Single swaps in a minibinder against a bacterial DUF4406 protein

The starting design was a 70-residue minibinder that lay against its target, a bacterial DUF4406 domain-containing protein, mainly through two helices. All structures and binding effects described here, however plausible, were computed rather than measured.

Target sequence: MSKPVVYIASPYTKGDVAMNTHFQCKTFDTLLTDGKVWPIAPLWSHFQHTVFPRPYADWIAYDQALLPLYDACLRLTAHLPQVGYTQTESSGADGEVETFKRLGKPVFYSVEELYRWVDSRNAG

Starting binder sequence: SLDERERRHEIVIKLAAEDGARDLEAVARFLTLADVAARREQGDEEATINSPESQELLRRSLRIARRYAP

Backbone model:
């Protein structure tokens, strides 16, 4: 089967933005390096907004409109144990999870769970 | 505050170096963009990287990145 496209849903503004951002970038890099899925992280809008700003609501609508294109959701706690940082709560990430559930698409809460699903799809 | 955000950026820049990030100045720039996006979400919809406050946070973050670069 082709690699699934997997959306990373994790905290952004709740807690610490810098730590949440690093966590998501590190997660993206790990998934891409492992080569089992095509990761999606909704970080491009920050670069785009810097160049051509628009109302925040437009970015929310854009991100939501794209969710039906992805195969699965990976809902993670932002966890950086080296610096004692944990952030689980995120209404934005939970809203995205509910969208995937409504679309009948799988949601995973750890990379291990995601990879078991990927491996089972590939196994005979 | 600006001082708190700078402190958080330092923590993350050091961690990014430990995690193998190759360009700590790029990390500093990205964290500053993330700060702008967060300010936008928290009610300052017109926040940009070009504001004096964002430019000062960027300058401080770049100085930190240079301290931890090899």
């Amino acid at each position: 089967m082709s690699k699934p496209v997997v959306y990373i849903a994790s905290p952004y503004t709740k807690g610490d933005v810098a730590m949440n951002t690093h966590f998501q970038c590190k997660t993206f890099d790990t998934l891409l390096t492992d080569g089992k899925v095509w990761p999606i992280a909704p970080l491009w809008s920050h670069f785009q907004h810097t160049v051509f700003p628009r109302p925040y609501a437009d970015w929310i609508a854009y991100d939501q409109a794209l969710l039906p294109l992805y195969d699965a959701c990976l809902r993670l706690t932002a966890h950086l144990p080296q610096v004692g940082y944990t952030q689980t709560e995120s209404s934005g990430a939970d809203g995205e999870v509910e969208t995937f559930k409504r679309l009948g698409k799988p949601v995973f809460y750890s990379v291990e769970e995601l990879y078991r699903w990927v491996d089972s799809r590939n196994a005979g | 505050s600006l001082d708190e955000r700078e402190r958080r950026h330092e923590i993350v820049i050091k961690l990014a170096a430990e995690d193998g990030a190759r360009d700590l100045e790029a990390v500093a720039r990205f964290l500053t963009l993330a700060d702008v996006a967060a300010r936008r979400e928290q009610g300052d919809e017109e926040a940009t990287i070009n504001s004096p406050e964002s430019q000062e946070l960027l300058r401080r973050s770049l100085r930190i990145a240079r301290r931890y670069a090899p």

The binder's first helix ran along the target's Ala18, Met19 and His22, with a salt bridge near either end, to the target's Asp16 and Lys26. The second helix crossed the target's Thr21 and the loop carrying Tyr12, then extended toward His46, His49 and Tyr56. Each round made a single swap in the best design so far, the parent sequence, and was judged against it.

In the first round, the binder bearing Glu45 to Pro was predicted to underperform the parent sequence. This glutamate, in a loop after the second helix, had only grazed the target's Pro55. Proline made no lasting contact, and the binder's Leu15 lost touch with the target's Leu80. Its rigid backbone may have disturbed the loop and shifted the fit.

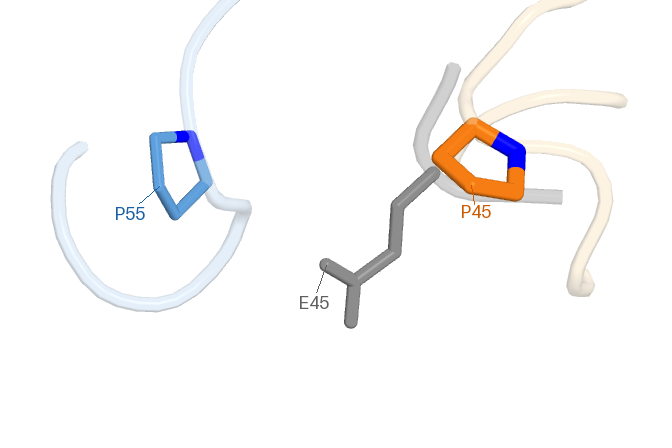
Glu45 to Pro near the target's Pro55, with the old side chain in gray, the new one in orange and target residues in blue. The close-ups each come from a single predicted structure, whose polar contacts are dashed; the text counts only contacts that most of the models share.

Under Asp19 to Leu, in the first helix, the computed affinity fell sharply. The aspartate had hydrogen-bonded to the target's His22 and formed the salt bridge with Lys26. Leucine could do neither, which probably explained why the variant could not be placed on the target with confidence.

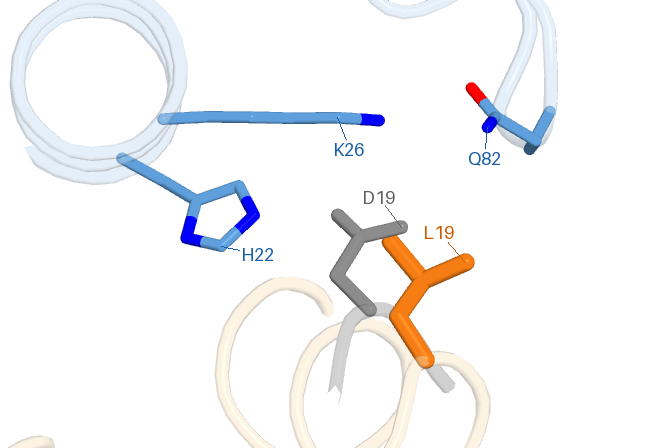
Asp19 to Leu, laid onto the earlier design's pose, with the target's His22, Lys26 and Gln82.

Our model estimated that Glu41 to Asp, in the second helix, diminished binding. Glutamate had rested against the target's Thr13 and Tyr56 and hydrogen-bonded to the latter. Aspartate, one carbon shorter, kept both contacts without the bond, perhaps leaving its charge near the surface with no partner.

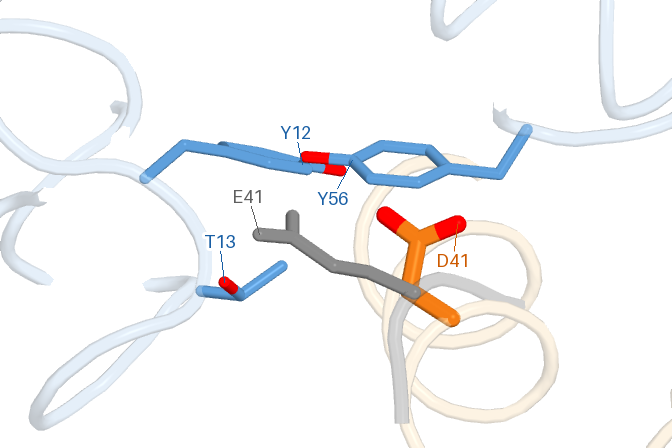
Glu41 to Asp beside the target's Tyr12, Thr13 and Tyr56.

The binder bearing Val12 to Tyr was predicted to fall far short of the parent sequence. This first-helix valine had nestled among the target's Ala18, Met19 and His22. No reliable binding arrangement emerged for the tyrosine variant, suggesting that the space could not hold an aromatic ring.

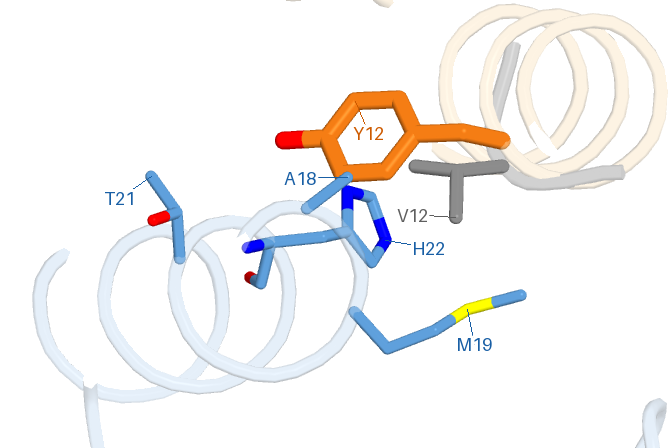
The binder's Val12 to Tyr among the target's Ala18, Met19, Thr21 and His22.

Under Leu33 to Ala, in the second helix, the modelled affinity rose. Leucine had leaned on the target's Thr50, whereas alanine only brushed Thr50 and His46. Farther along, the binder's Ala38 gained a backbone hydrogen bond to the target's Tyr12, so removing bulk may have let the helix settle more favorably. The swap entered the parent sequence.

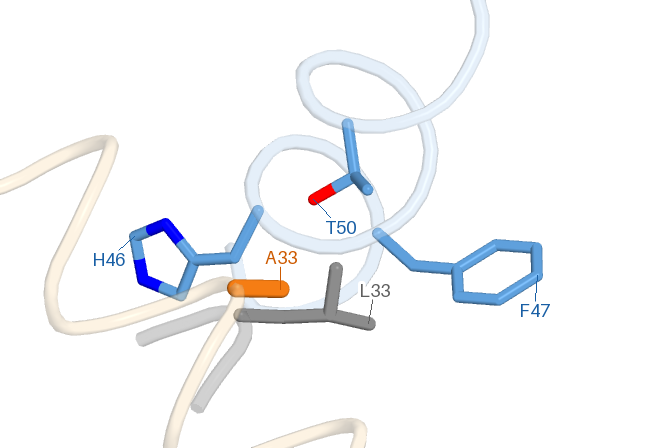
Leu33 to Ala facing the target's His46, Phe47 and Thr50.

Our model estimated that Arg8 to Lys, in the first helix, boosted binding. Arginine had formed a salt bridge with the target's Asp16. Lysine kept the positive charge and still lay against Asp16, but without the bridge, so the contacts did not explain the gain. Lys8 was carried forward alongside Ala33.

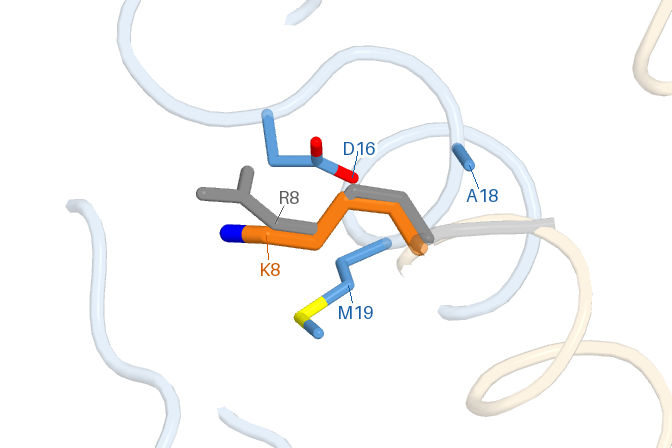
Arg8 to Lys with the target's Asp16, Ala18 and Met19.

The binder bearing Glu41 to Ser was predicted to perform much like the parent sequence, which was retained. Serine still touched the target's Tyr56 but gave up the hydrogen bond to it and the contact with Thr13. That bond therefore seemed dispensable, and its loss alone was unlikely to explain the earlier aspartate result.

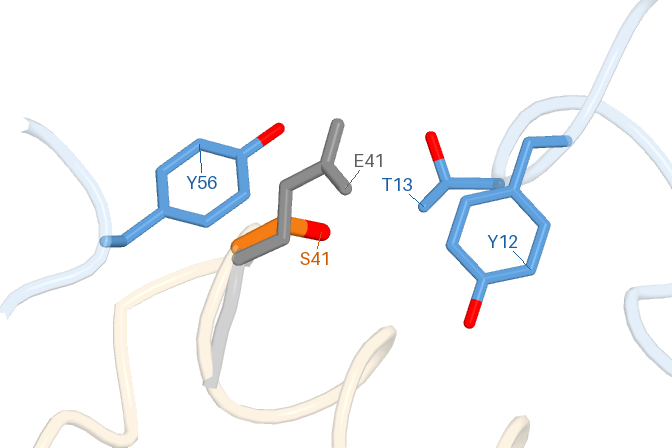
Glu41 to Ser beside the target's Tyr12, Thr13 and Tyr56.

Under Leu15 to Arg, in the first helix, the predicted affinity dropped steeply. Leucine had sat against the target's His22, Leu80 and Gln82. Arginine kept His22 and Gln82 but lost Leu80, and although the binder's Ala33 picked up the target's Phe47, its Ala38 lost the bond to Tyr12. A long, charged side chain was probably a poor match for this partly hydrophobic patch.

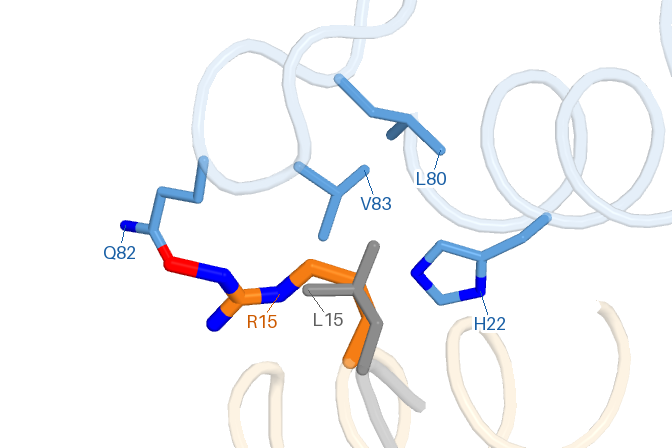
Leu15 to Arg with the target's His22, Leu80, Gln82 and Val83.

Our model estimated that Val12 to Tyr, now made in the parent sequence carrying Lys8 and Ala33, greatly diminished binding. Valine had still fitted against the target's Ala18, Met19 and His22, and the tyrosine variant again had no dependable placement. The apparent lack of room thus held in both backgrounds.

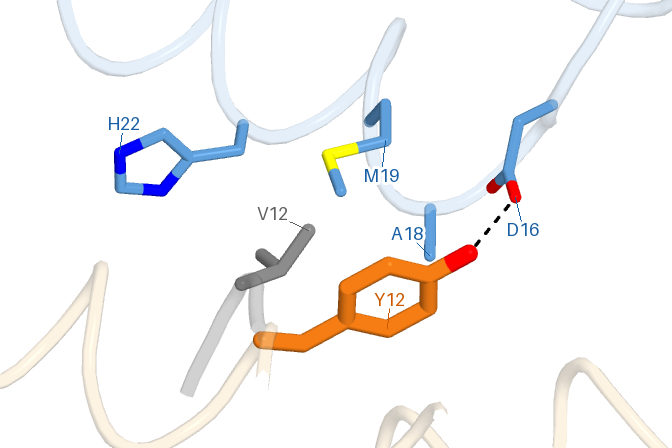
The binder's Val12 to Tyr near the target's Asp16, Ala18, Met19 and His22.

The binder bearing Gln42 to Asp, in the second helix, was predicted to bind less well than the parent sequence. Glutamine had touched the target's Thr13, while the shorter, charged aspartate found no stable partner. The binder's Ala34 and Ala37 came to rest against the target's Tyr12, but the backbone hydrogen bonds from Ala34 and Ala38 to that tyrosine both disappeared, a plausible source of the loss.

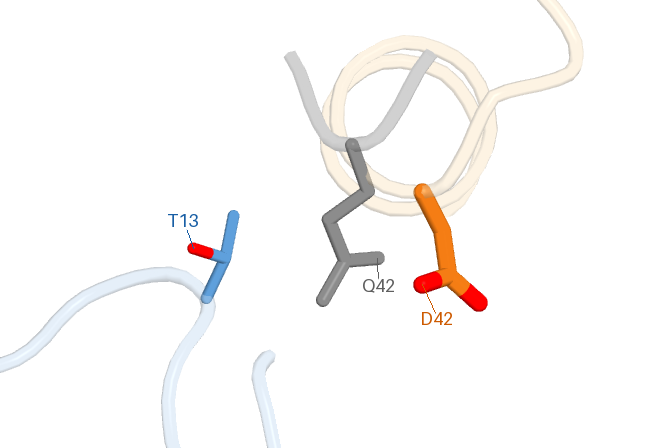
Gln42 to Asp near the target's Thr13.

Under Phe30 to Ile, in the second helix, the computed affinity declined. The phenylalanine ring had spanned the target's Thr21, Cys25 and Leu43, whereas isoleucine scarcely reached Thr21. The binder's Ala34 gained packing against the target's Tyr12, but Ala38 lost its bond there. Isoleucine branches close to the backbone and may have been the wrong shape for this hydrophobic site.

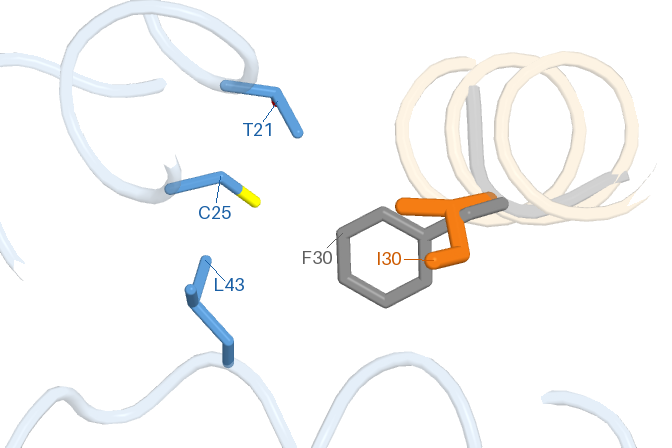
Phe30 to Ile with the target's Thr21, Cys25 and Leu43.

Our model estimated that Gln42 to Phe weakened binding. The ring preserved the contact with the target's Thr13, and the binder's Ala37 gained one with the target's His49, yet the bond from Ala38 to Tyr12 was lost again. Two very different replacements for glutamine shared this defect, suggesting that position 42 influenced how the helix met the target's loop.

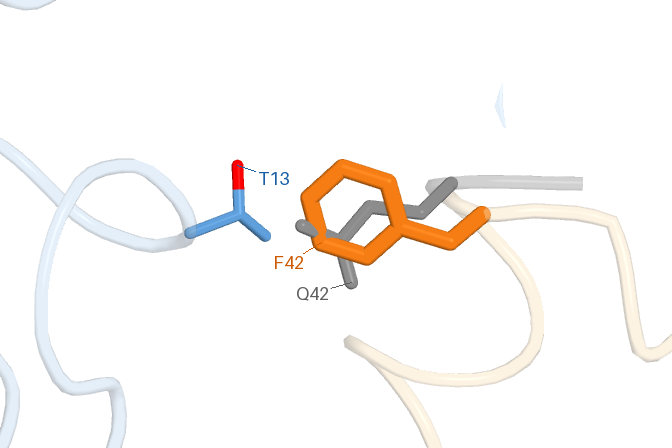
Gln42 to Phe near the target's Thr13.

The binder bearing Phe30 to Leu was predicted to roughly match the parent sequence, and the swap was not kept. Leucine lost the target's Cys25 and Leu43 but remained against Thr21, while the binder's Ala34 gained packing on the target's Tyr12. Unlike isoleucine, it also preserved the Ala38 bond. An aromatic ring therefore seemed unnecessary, provided that the side chain reached Thr21 without unsettling the helix.

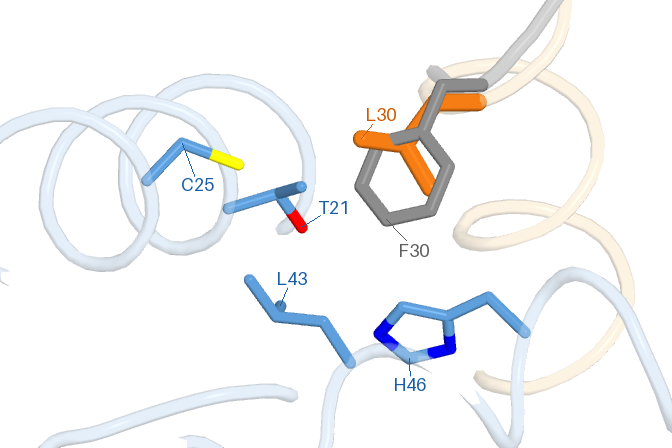
Phe30 to Leu with the target's Thr21, Cys25, Leu43 and His46.

Under Glu41 to Ala, the modelled affinity stayed about the same, and the parent sequence stood. Like serine, alanine touched the target's Tyr56 without the hydrogen bond or the Thr13 contact. Small neutral residues were thus tolerated, and aspartate, though tested in an earlier parent, may have suffered from a poorly placed charge.

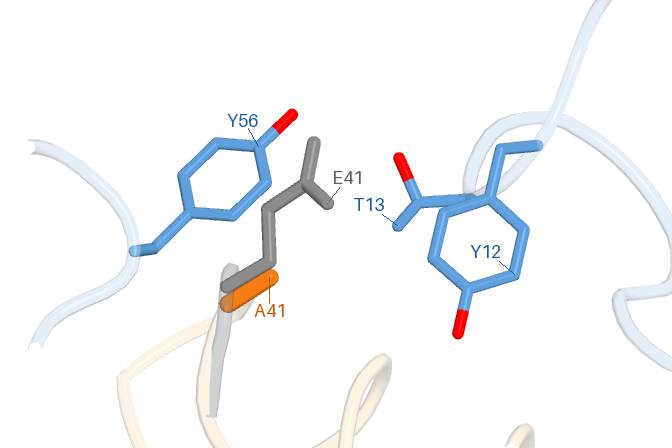
Glu41 to Ala beside the target's Tyr12, Thr13 and Tyr56.

Our model estimated that Asp19 to Ala severely diminished binding. In this parent, the aspartate hydrogen-bonded to the target's His22 and lay against Lys26, and without it no trustworthy complex emerged. Since small alanine fared as poorly as leucine, the missing carboxylate was a likelier cause than crowding.

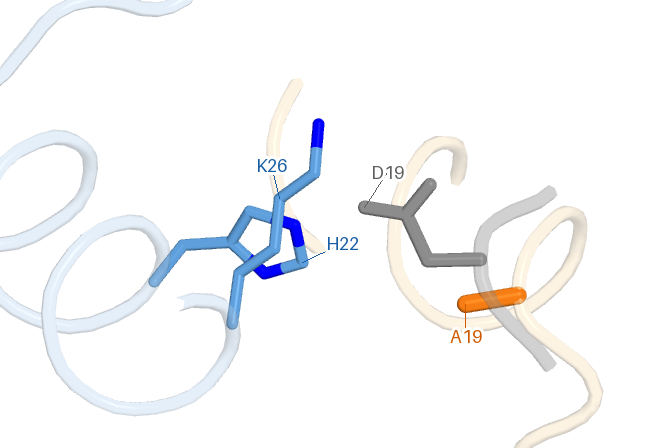
Asp19 to Ala facing the target's His22 and Lys26.

The binder bearing Arg40 to Tyr, in the second helix, was predicted to outperform the parent sequence. Arginine had touched and hydrogen-bonded to the target's His49. Tyrosine gave up the bond but lay against His49, Arg54 and Pro55. Its flat ring probably suited this broader surface, and removing a positive charge near the target's Arg54 may also have helped. Tyr40 joined the parent sequence.

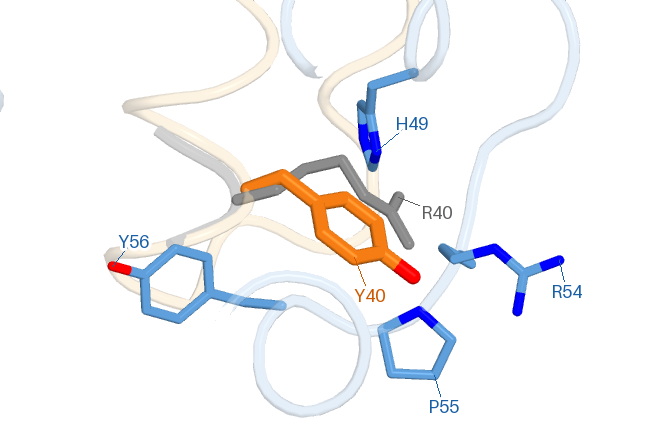
Arg40 to Tyr with the target's His49, Arg54, Pro55 and Tyr56.

Under Leu15 to Tyr, the predicted affinity fell far below that of the parent sequence. Tyrosine formed a hydrogen bond with the target's Gln82 but abandoned leucine's contacts with His22 and Leu80, and the binder's Asp19 lost its bond to His22. Like arginine, it appeared too large and polar for the site, and the new bond did not compensate.

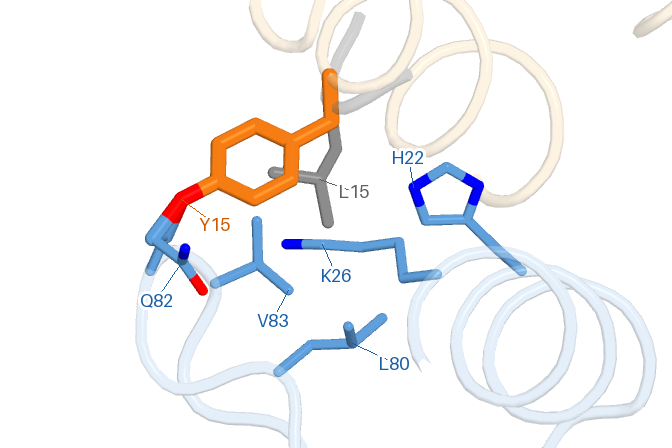
Leu15 to Tyr with the target's His22, Lys26, Leu80, Gln82 and Val83.

The best design overall combined Arg8 to Lys, Leu33 to Ala and Arg40 to Tyr. It was predicted to bind far better than the starting design, and its interface was modelled with confidence.

Final binder sequence: SLDERERKHEIVIKLAAEDGARDLEAVARFLTAADVAARYEQGDEEATINSPESQELLRRSLRIARRYAP

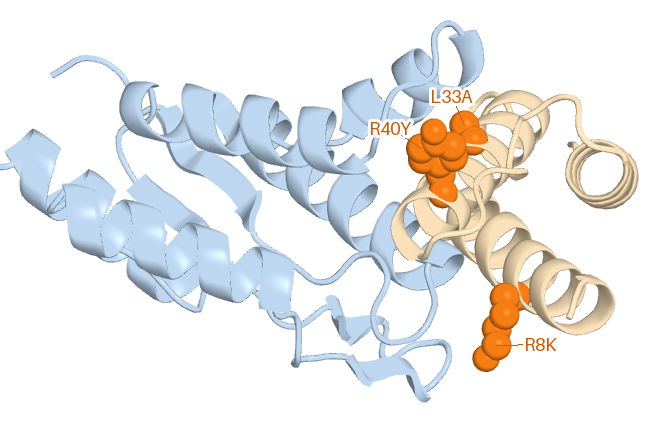
The whole final complex, with the target in pale blue, the binder in pale orange and the side chains that differ from the start as orange spheres.

Taken together, the predictions favored a first helix fitted closely around the target's His22. This meant a compact hydrophobic residue such as valine at binder position 12, leucine at 15 reaching the target's Leu80, and aspartate at 19 facing His22 and Lys26. Tyrosine at 12, large polar residues at 15 and nonpolar residues at 19 carried the heaviest predicted penalties. At position 8, beside the target's Asp16, lysine was preferred to arginine.

On the second helix, the predictions favored phenylalanine or leucine at 30 against the target's Thr21, alanine at 33, and tyrosine at 40 across His49, Arg54 and Pro55. Position 41 accepted glutamate, serine or alanine, and 42 did best as glutamine. They disfavored isoleucine at 30, aspartate at 41, aspartate or phenylalanine at 42, and proline at 45. More generally, they favored keeping this helix seated so that the backbone at binder positions 34 and 38 could hydrogen-bond to the target's Tyr12.